Designing a minibinder against MMP0657

The target is MMP0657, a UPF0237 family protein from Methanococcus maripaludis. Its binding site spans the face of a beta sheet, with an acidic loop at one end and a short helical stretch at the other.

Target sequence: MENVVITVVGVDKPGIVAEVTKVLAQNSANIVDIRQTIMEDLFTMIMLVDISKISSDFSELNVALEKLGSEIGVKINVQHENIFKYMHRI

We start from a 63-residue minibinder that lays two helices across this site: PSIEELEQQIKNYKELIENLQEIIKEFKKKGKSPDAAKRLIEVFREYIEILKEALAAAKAAAQ

Predicted structure:
């Protein structure tokens, strides 16, 4: 199982979750968990996503998500789960 | 994680912080509270420091 953590940050607006999940589905990525928070118009979301069976590769998925972020006005970071776990063990 | 992955993630978190700083400017102009964005910046700054320590250790091991 190969997981990535996707972090989305921006000014809250309709359709952010829908657009992100659409790109994931187009790449055959499976959403394992979603945590989202909206605080005073700030949108934040952290997603755990299984990429073991994606139709492309990590680099292509990352490019697709960065392009989406630019188009809809949010910032999207993609990182392998092991880096995320390292940052949160300390 | 590799040196390259650590460097890329530090860069990514710096870009996230820059984006949040611009959001804070917009929120202040509109009379909206910047507090949530400020707190998230501090979280990302902590992430960068942890990643910088990992990067330094990875570079030392490679020499």
């Amino acid at each position: 199982m190969e997981n990535v953590v996707i972090t989305v940050v921006g000014v809250d607006k309709p359709g952010i979750v829908a657009e992100v999940t659409k790109v994931l589905a187009q790449n055959s990525a499976n959403i394992v968990d979603i945590r989202q928070t909206i605080m005073e118009d700030l949108f934040t979301m952290i997603m755990l996503v299984d990429i073991s069976k994606i139709s492309s590769d990590f680099s292509e998925l990352n490019v697709a998500l960065e392009k989406l972020g630019s188009e809809i006005g949010v910032k999207i970071n993609v990182q392998h789960e092991n880096i995320f776990k390292y940052m949160h063990r300390i | 994680p590799s040196i390259e992955e650590l460097e890329q993630q530090i860069k990514n978190y710096k870009e996230l912080i820059e984006n949040l700083q611009e959001i804070i400017k917009e929120f202040k102009k509109k009379g909206k509270s910047p507090d949530a964005a400020k707190r998230l910046i501090e979280v990302f700054r902590e992430y960068i420091e942890i990643l910088k320590e990992a990067l330094a250790a990875a570079k030392a091991a490679a020499q």

Every structure and every verdict on binding here comes from computation, with nothing measured in the lab. Each mutant is made from, and compared with, the best binder so far, which we call the parent sequence.

1. We begin with L20→W. This helix 1 leucine rests against target V9 and L42. The mutant is expected to be a far weaker binder, so we keep leucine. No reliable pose emerges, and the likely reason is that the bulky indole cannot fit where leucine meets the sheet.

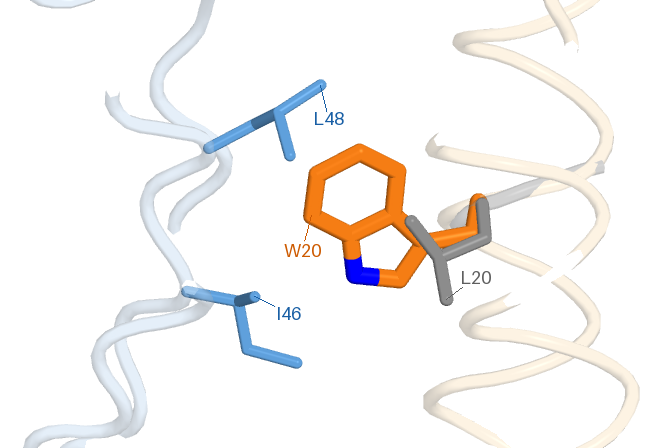
L20→W near target I46 and L48, with the old binder laid onto the new pose, the old side chain gray, the new one orange and target residues blue. Only one of the repeated predictions is pictured each time, with dashes for its possible hydrogen bonds; the text follows the consensus of the predictions, so the two can differ.

2. On helix 2, Y47→T replaces a tyrosine that lies against target M87 and H88 and hydrogen-bonds to the latter. We expect a much weaker binder, and tyrosine stays. The complex cannot be modelled with confidence; perhaps a short, branched side chain cannot cover the target's helix as a ring does.

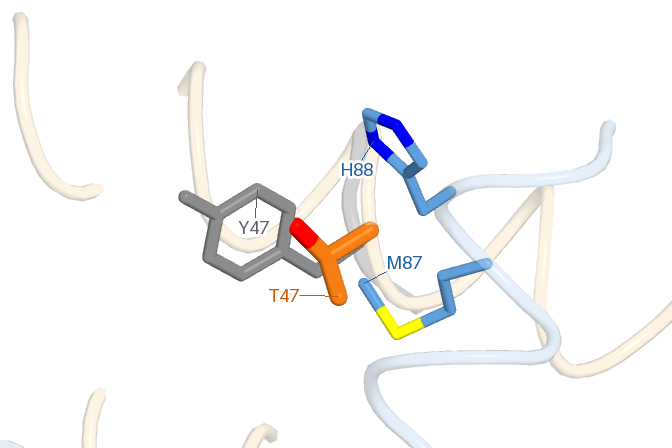
Y47→T beside target M87 and H88.

3. Y13→T changes a helix 1 tyrosine that hydrogen-bonds to target Q79 and touches M87. Predicted binding is far weaker, and the mutation is dropped. There is no trustworthy pose to inspect, but threonine is probably too short to bridge the target's strand and helix.

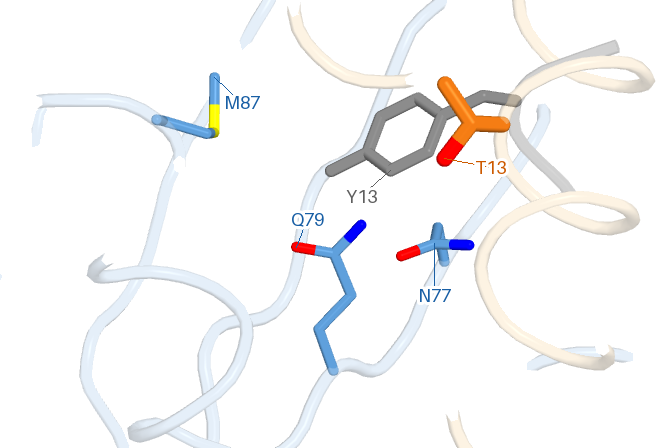
Y13→T with target N77, Q79 and M87.

4. Now take N19→F, where a helix 1 asparagine only grazes target V9 and K75. This mutant is expected to be a stronger binder and becomes the parent sequence. Phenylalanine settles against target G10, V74 and K75, plausibly burying surface that the small polar side chain leaves open.

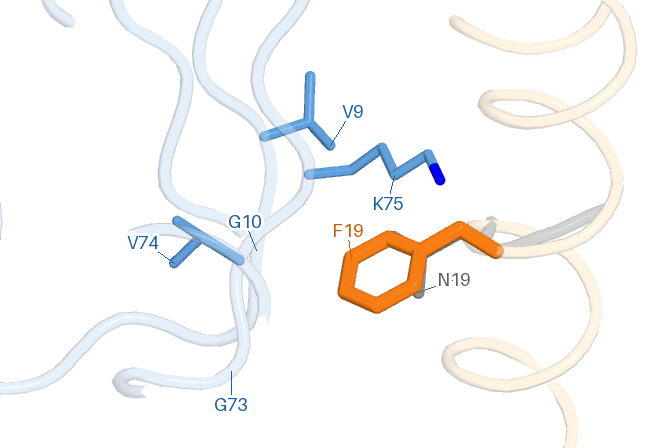
N19→F among target V9, G10, G73, V74 and K75.

5. D35→S removes a negative charge on helix 2 that sits near target E40, also negative. Expected binding is about the same, so we keep aspartate. Serine hardly reaches E40, while binder S33 gains a hydrogen bond to it. The repulsion apparently costs little, perhaps because water screens it.

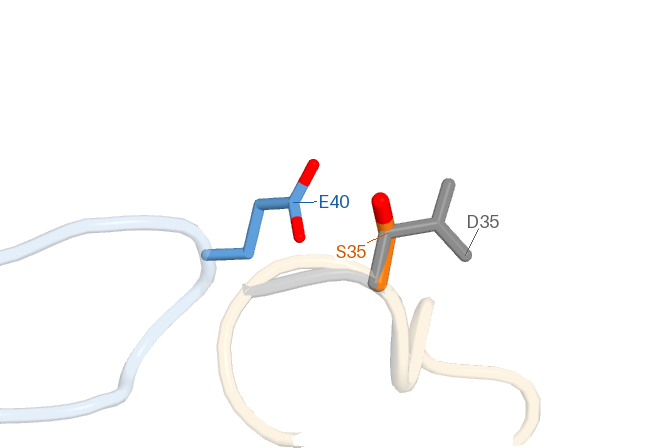
D35→S next to target E40.

6. With L40→Q, we change a helix 2 leucine that contacts target V9. The prediction is a stronger binder, and we carry it forward. Glutamine only brushes target L42 and T44. Elsewhere, binder F19 shifts from target G10 to V9, and binder R39 gains a salt bridge to target E40. These adjustments may supply the benefit, which glutamine's own contacts do not explain.

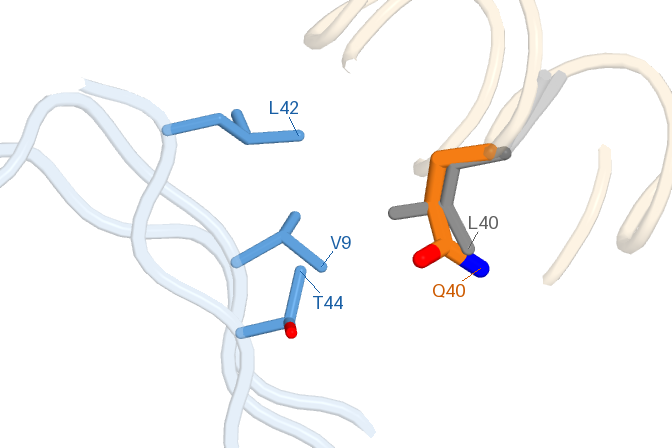
L40→Q with target V9, L42 and T44.

7. Back on helix 1, I23→F alters a residue nestled against target G10, V11 and L42. This one is expected to be a far weaker binder and is discarded. The ring touches the same three residues, while distant binder Q9 loses contacts. Extra bulk may tilt the helix, though the contacts hardly explain so large a drop.

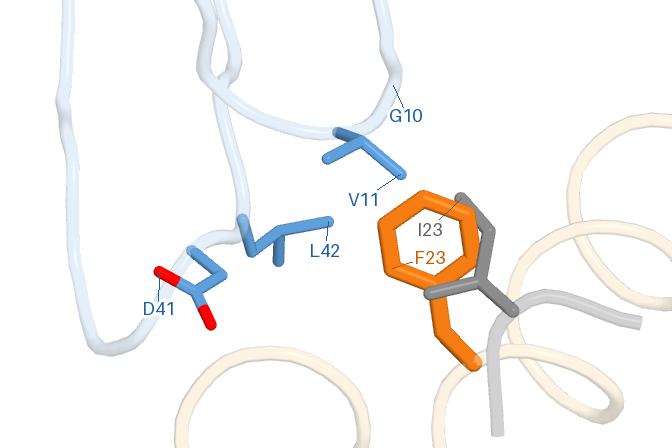
I23→F among target G10, V11, D41 and L42.

8. Y47→H returns to the tyrosine on target M87 and H88. We expect neither a stronger nor a weaker binder, and the parent sequence stands. Histidine keeps the M87 contact but loses H88, hydrogen bond included, suggesting that a flat ring on M87 is what matters.

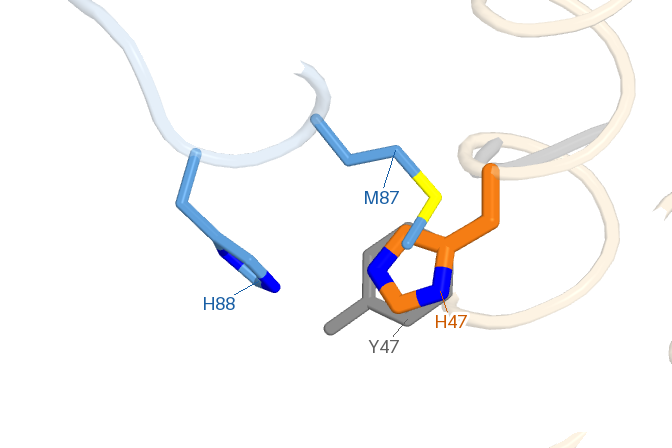
Y47→H beside target M87 and H88.

9. What about Y47→L, at that same contact with target M87 and H88? A much weaker binder is predicted, so tyrosine remains. Leucine still touches M87, but binder Y13 loses its own contact there. Hydrophobicity alone seems unable to stand in for a ring's shape.

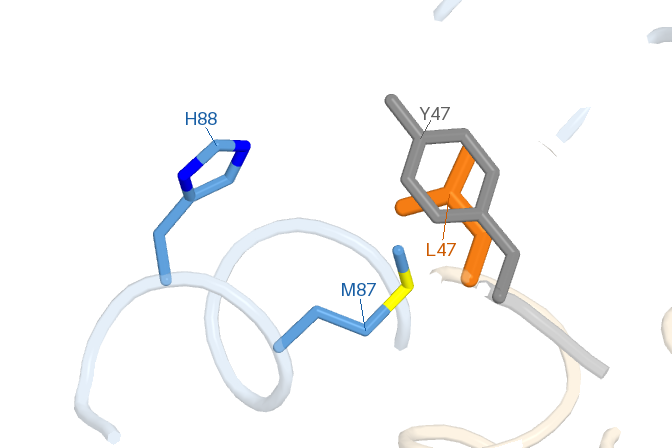
Y47→L beside target M87 and H88.

10. Y47→A trades the ring on target M87 and H88 for a methyl group. The mutant is expected to be a weaker binder, and we set it aside. Alanine scarcely reaches M87, presumably leaving it uncovered. The penalty is smaller than with leucine or threonine, so branching may carry a cost of its own.

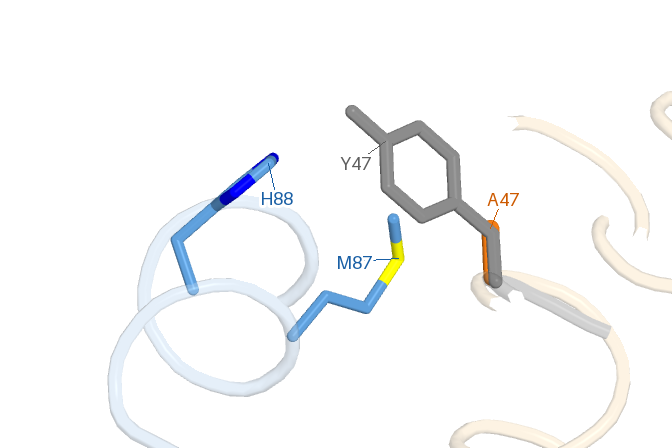
Y47→A beside target M87 and H88.

11. In A36→I, the original helix 2 alanine sits against target M39, E40 and L42, with a backbone hydrogen bond to E40. Modelled binding weakens, so alanine stays. Isoleucine keeps those neighbours, but the hydrogen bond goes, as does binder R39's salt bridge. A small residue probably lets the target's loop come closer.

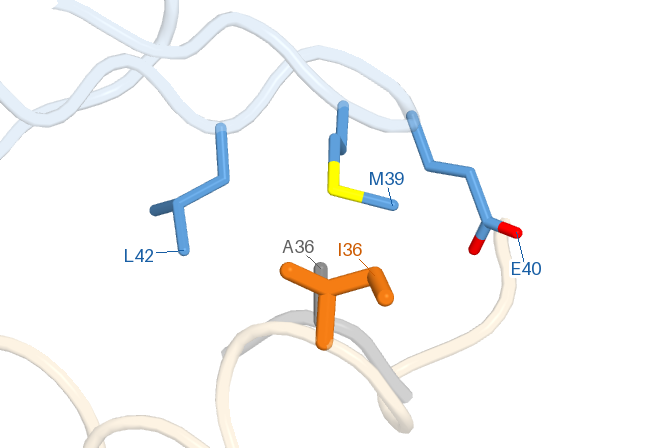
A36→I with target M39, E40 and L42.

12. S33→R lies in the binder's loop, where serine only skims target E40. Binding is expected to be essentially unchanged, and we retain serine. Arginine leans on E40, but binder R39 loses its salt bridge to that residue, so one interaction may simply replace another.

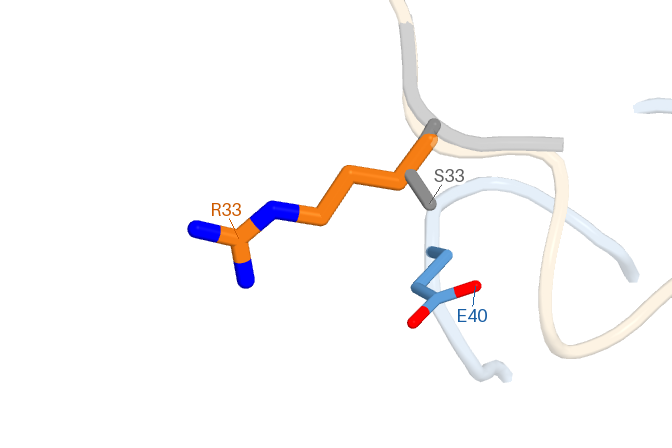
S33→R next to target E40.

13. F27→W swaps the helix 1 ring that covers target V11 and D41. We expect a weaker binder and keep phenylalanine. Tryptophan contacts target D41 and L42 but leaves V11, while binder L20 loses touch with L42. The larger ring appears to disturb the neighbouring packing.

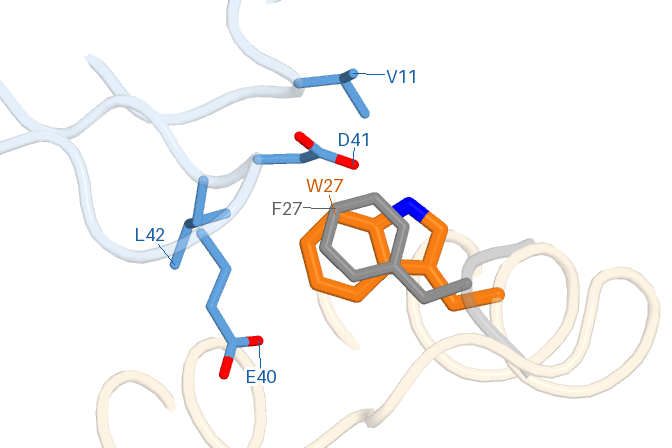
F27→W among target V11, E40, D41 and L42.

14. Q9→V replaces a helix 1 glutamine that hydrogen-bonds to target N77, Q79 and the V78 backbone, and touches I83. Predicted binding is about level, leaving the parent sequence in place. Valine retains only the I83 contact. New packing by binder N12 and Y13 may compensate, or those hydrogen bonds may offer little over bonds to water.

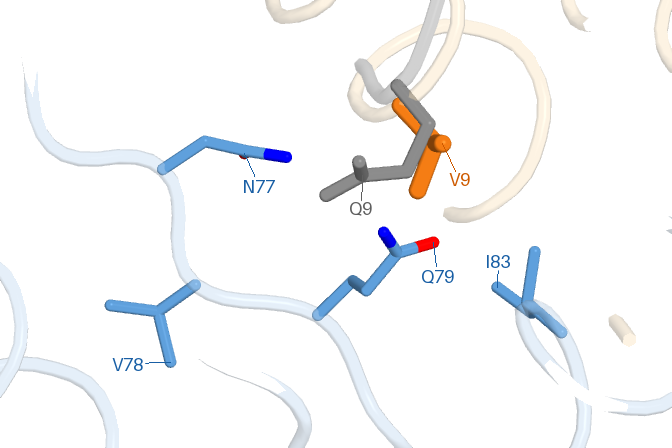
Q9→V with target N77, V78, Q79 and I83.

15. F19→V revisits the phenylalanine now lying on target V9, V74 and K75. The result is expected to be a far weaker binder, so the ring stays. Valine packs only against K75. Like the original asparagine, it probably lacks the reach to cover this patch.

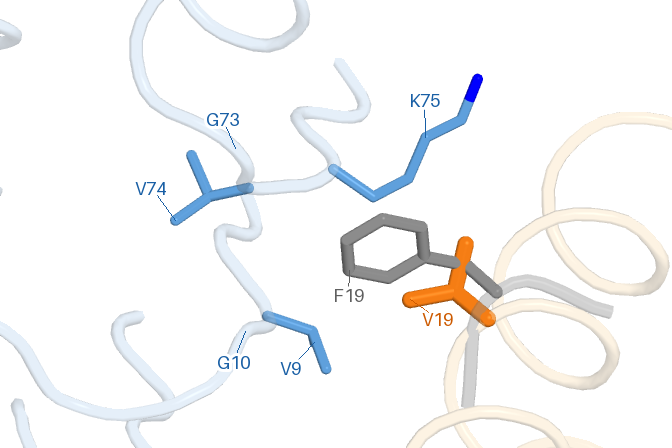
F19→V among target V9, G10, G73, V74 and K75.

16. L16→M changes a helix 1 leucine in contact with target K75 and N77. We expect a slightly stronger binder, and adopt it as the parent sequence. Methionine keeps both contacts and adds target T7 and V9, while binder F44 also reaches T7. The flexible, unbranched chain may follow the sheet a little better.

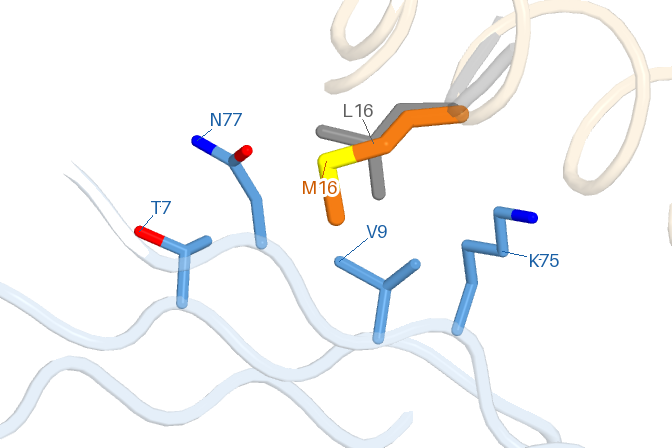
L16→M with target T7, V9, K75 and N77.

17. L51→H concerns a helix 2 leucine resting on target M87. A weaker binder is expected, and leucine is kept. Histidine hydrogen-bonds to target Q79 and touches I83, but neither it nor binder Y13 now packs against M87, and binder Q9 loses its bond to Q79. The new polar contact seems a poor exchange for covering methionine.

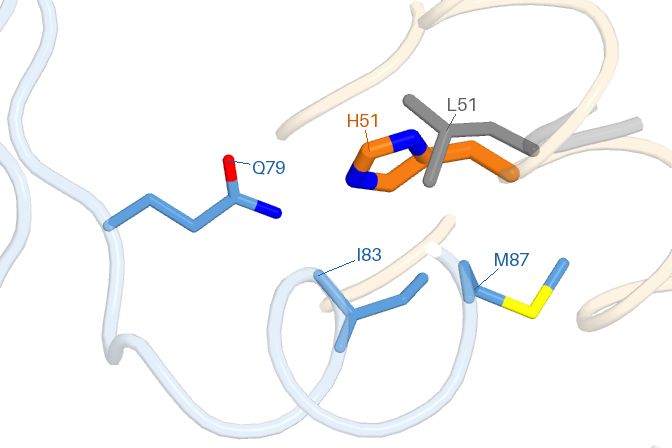
L51→H with target Q79, I83 and M87.

18. A54→I enlarges a helix 2 alanine that meets target Y86. This mutant is expected to bind about as well as the parent sequence, which we keep. Isoleucine adds target M87, but binder I50 leaves Y86 and binder Y47 loses its hydrogen bond to target H88. Gains and losses plausibly cancel.

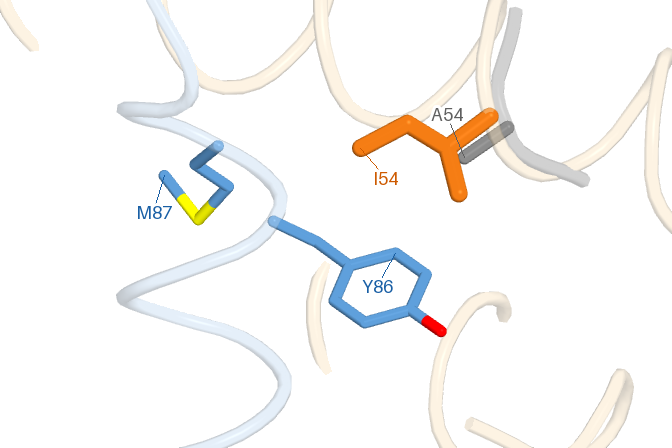
A54→I beside target Y86 and M87.

The best design overall is L16→M + N19→F + L40→Q. Its interface is modelled with confidence, and it is expected to be a far stronger binder than the starting design.

Final sequence: PSIEELEQQIKNYKEMIEFLQEIIKEFKKKGKSPDAAKRQIEVFREYIEILKEALAAAKAAAQ

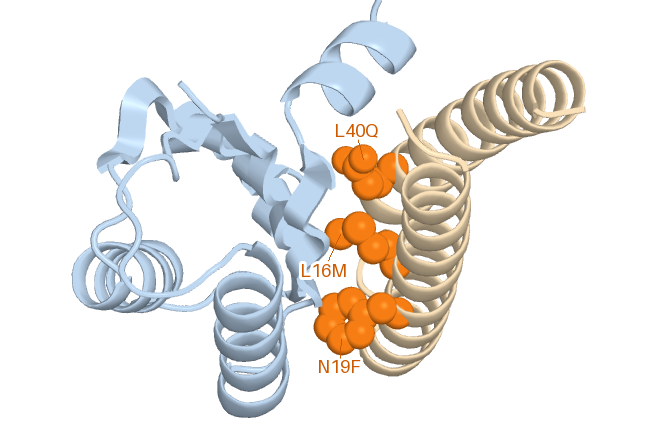
The final complex, with the target pale blue, the binder pale orange and the side chains that differ from the start as orange spheres.

So what does this target want? Over its sheet, around V9, V11 and L42, the predictions favor a fitted nonpolar stripe on the binder: phenylalanine at 19 and 27, medium aliphatic residues at 20 and 23, and, by a small margin, methionine at 16. Around target M87, they favor binder tyrosine at 13, a flat ring at 47 and leucine at 51. Toward the acidic loop, they prefer a small alanine at binder position 36, and glutamine over leucine at 40.

The predictions argue against adding bulk at binder positions 20, 23, 27 or 36, removing the rings at 13, 19 or 47, and putting histidine at 51. The mutations tried at 9, 33, 35 and 54 make little difference. On the whole, predicted binding seems to depend more on side-chain shape and coverage than on any single hydrogen bond.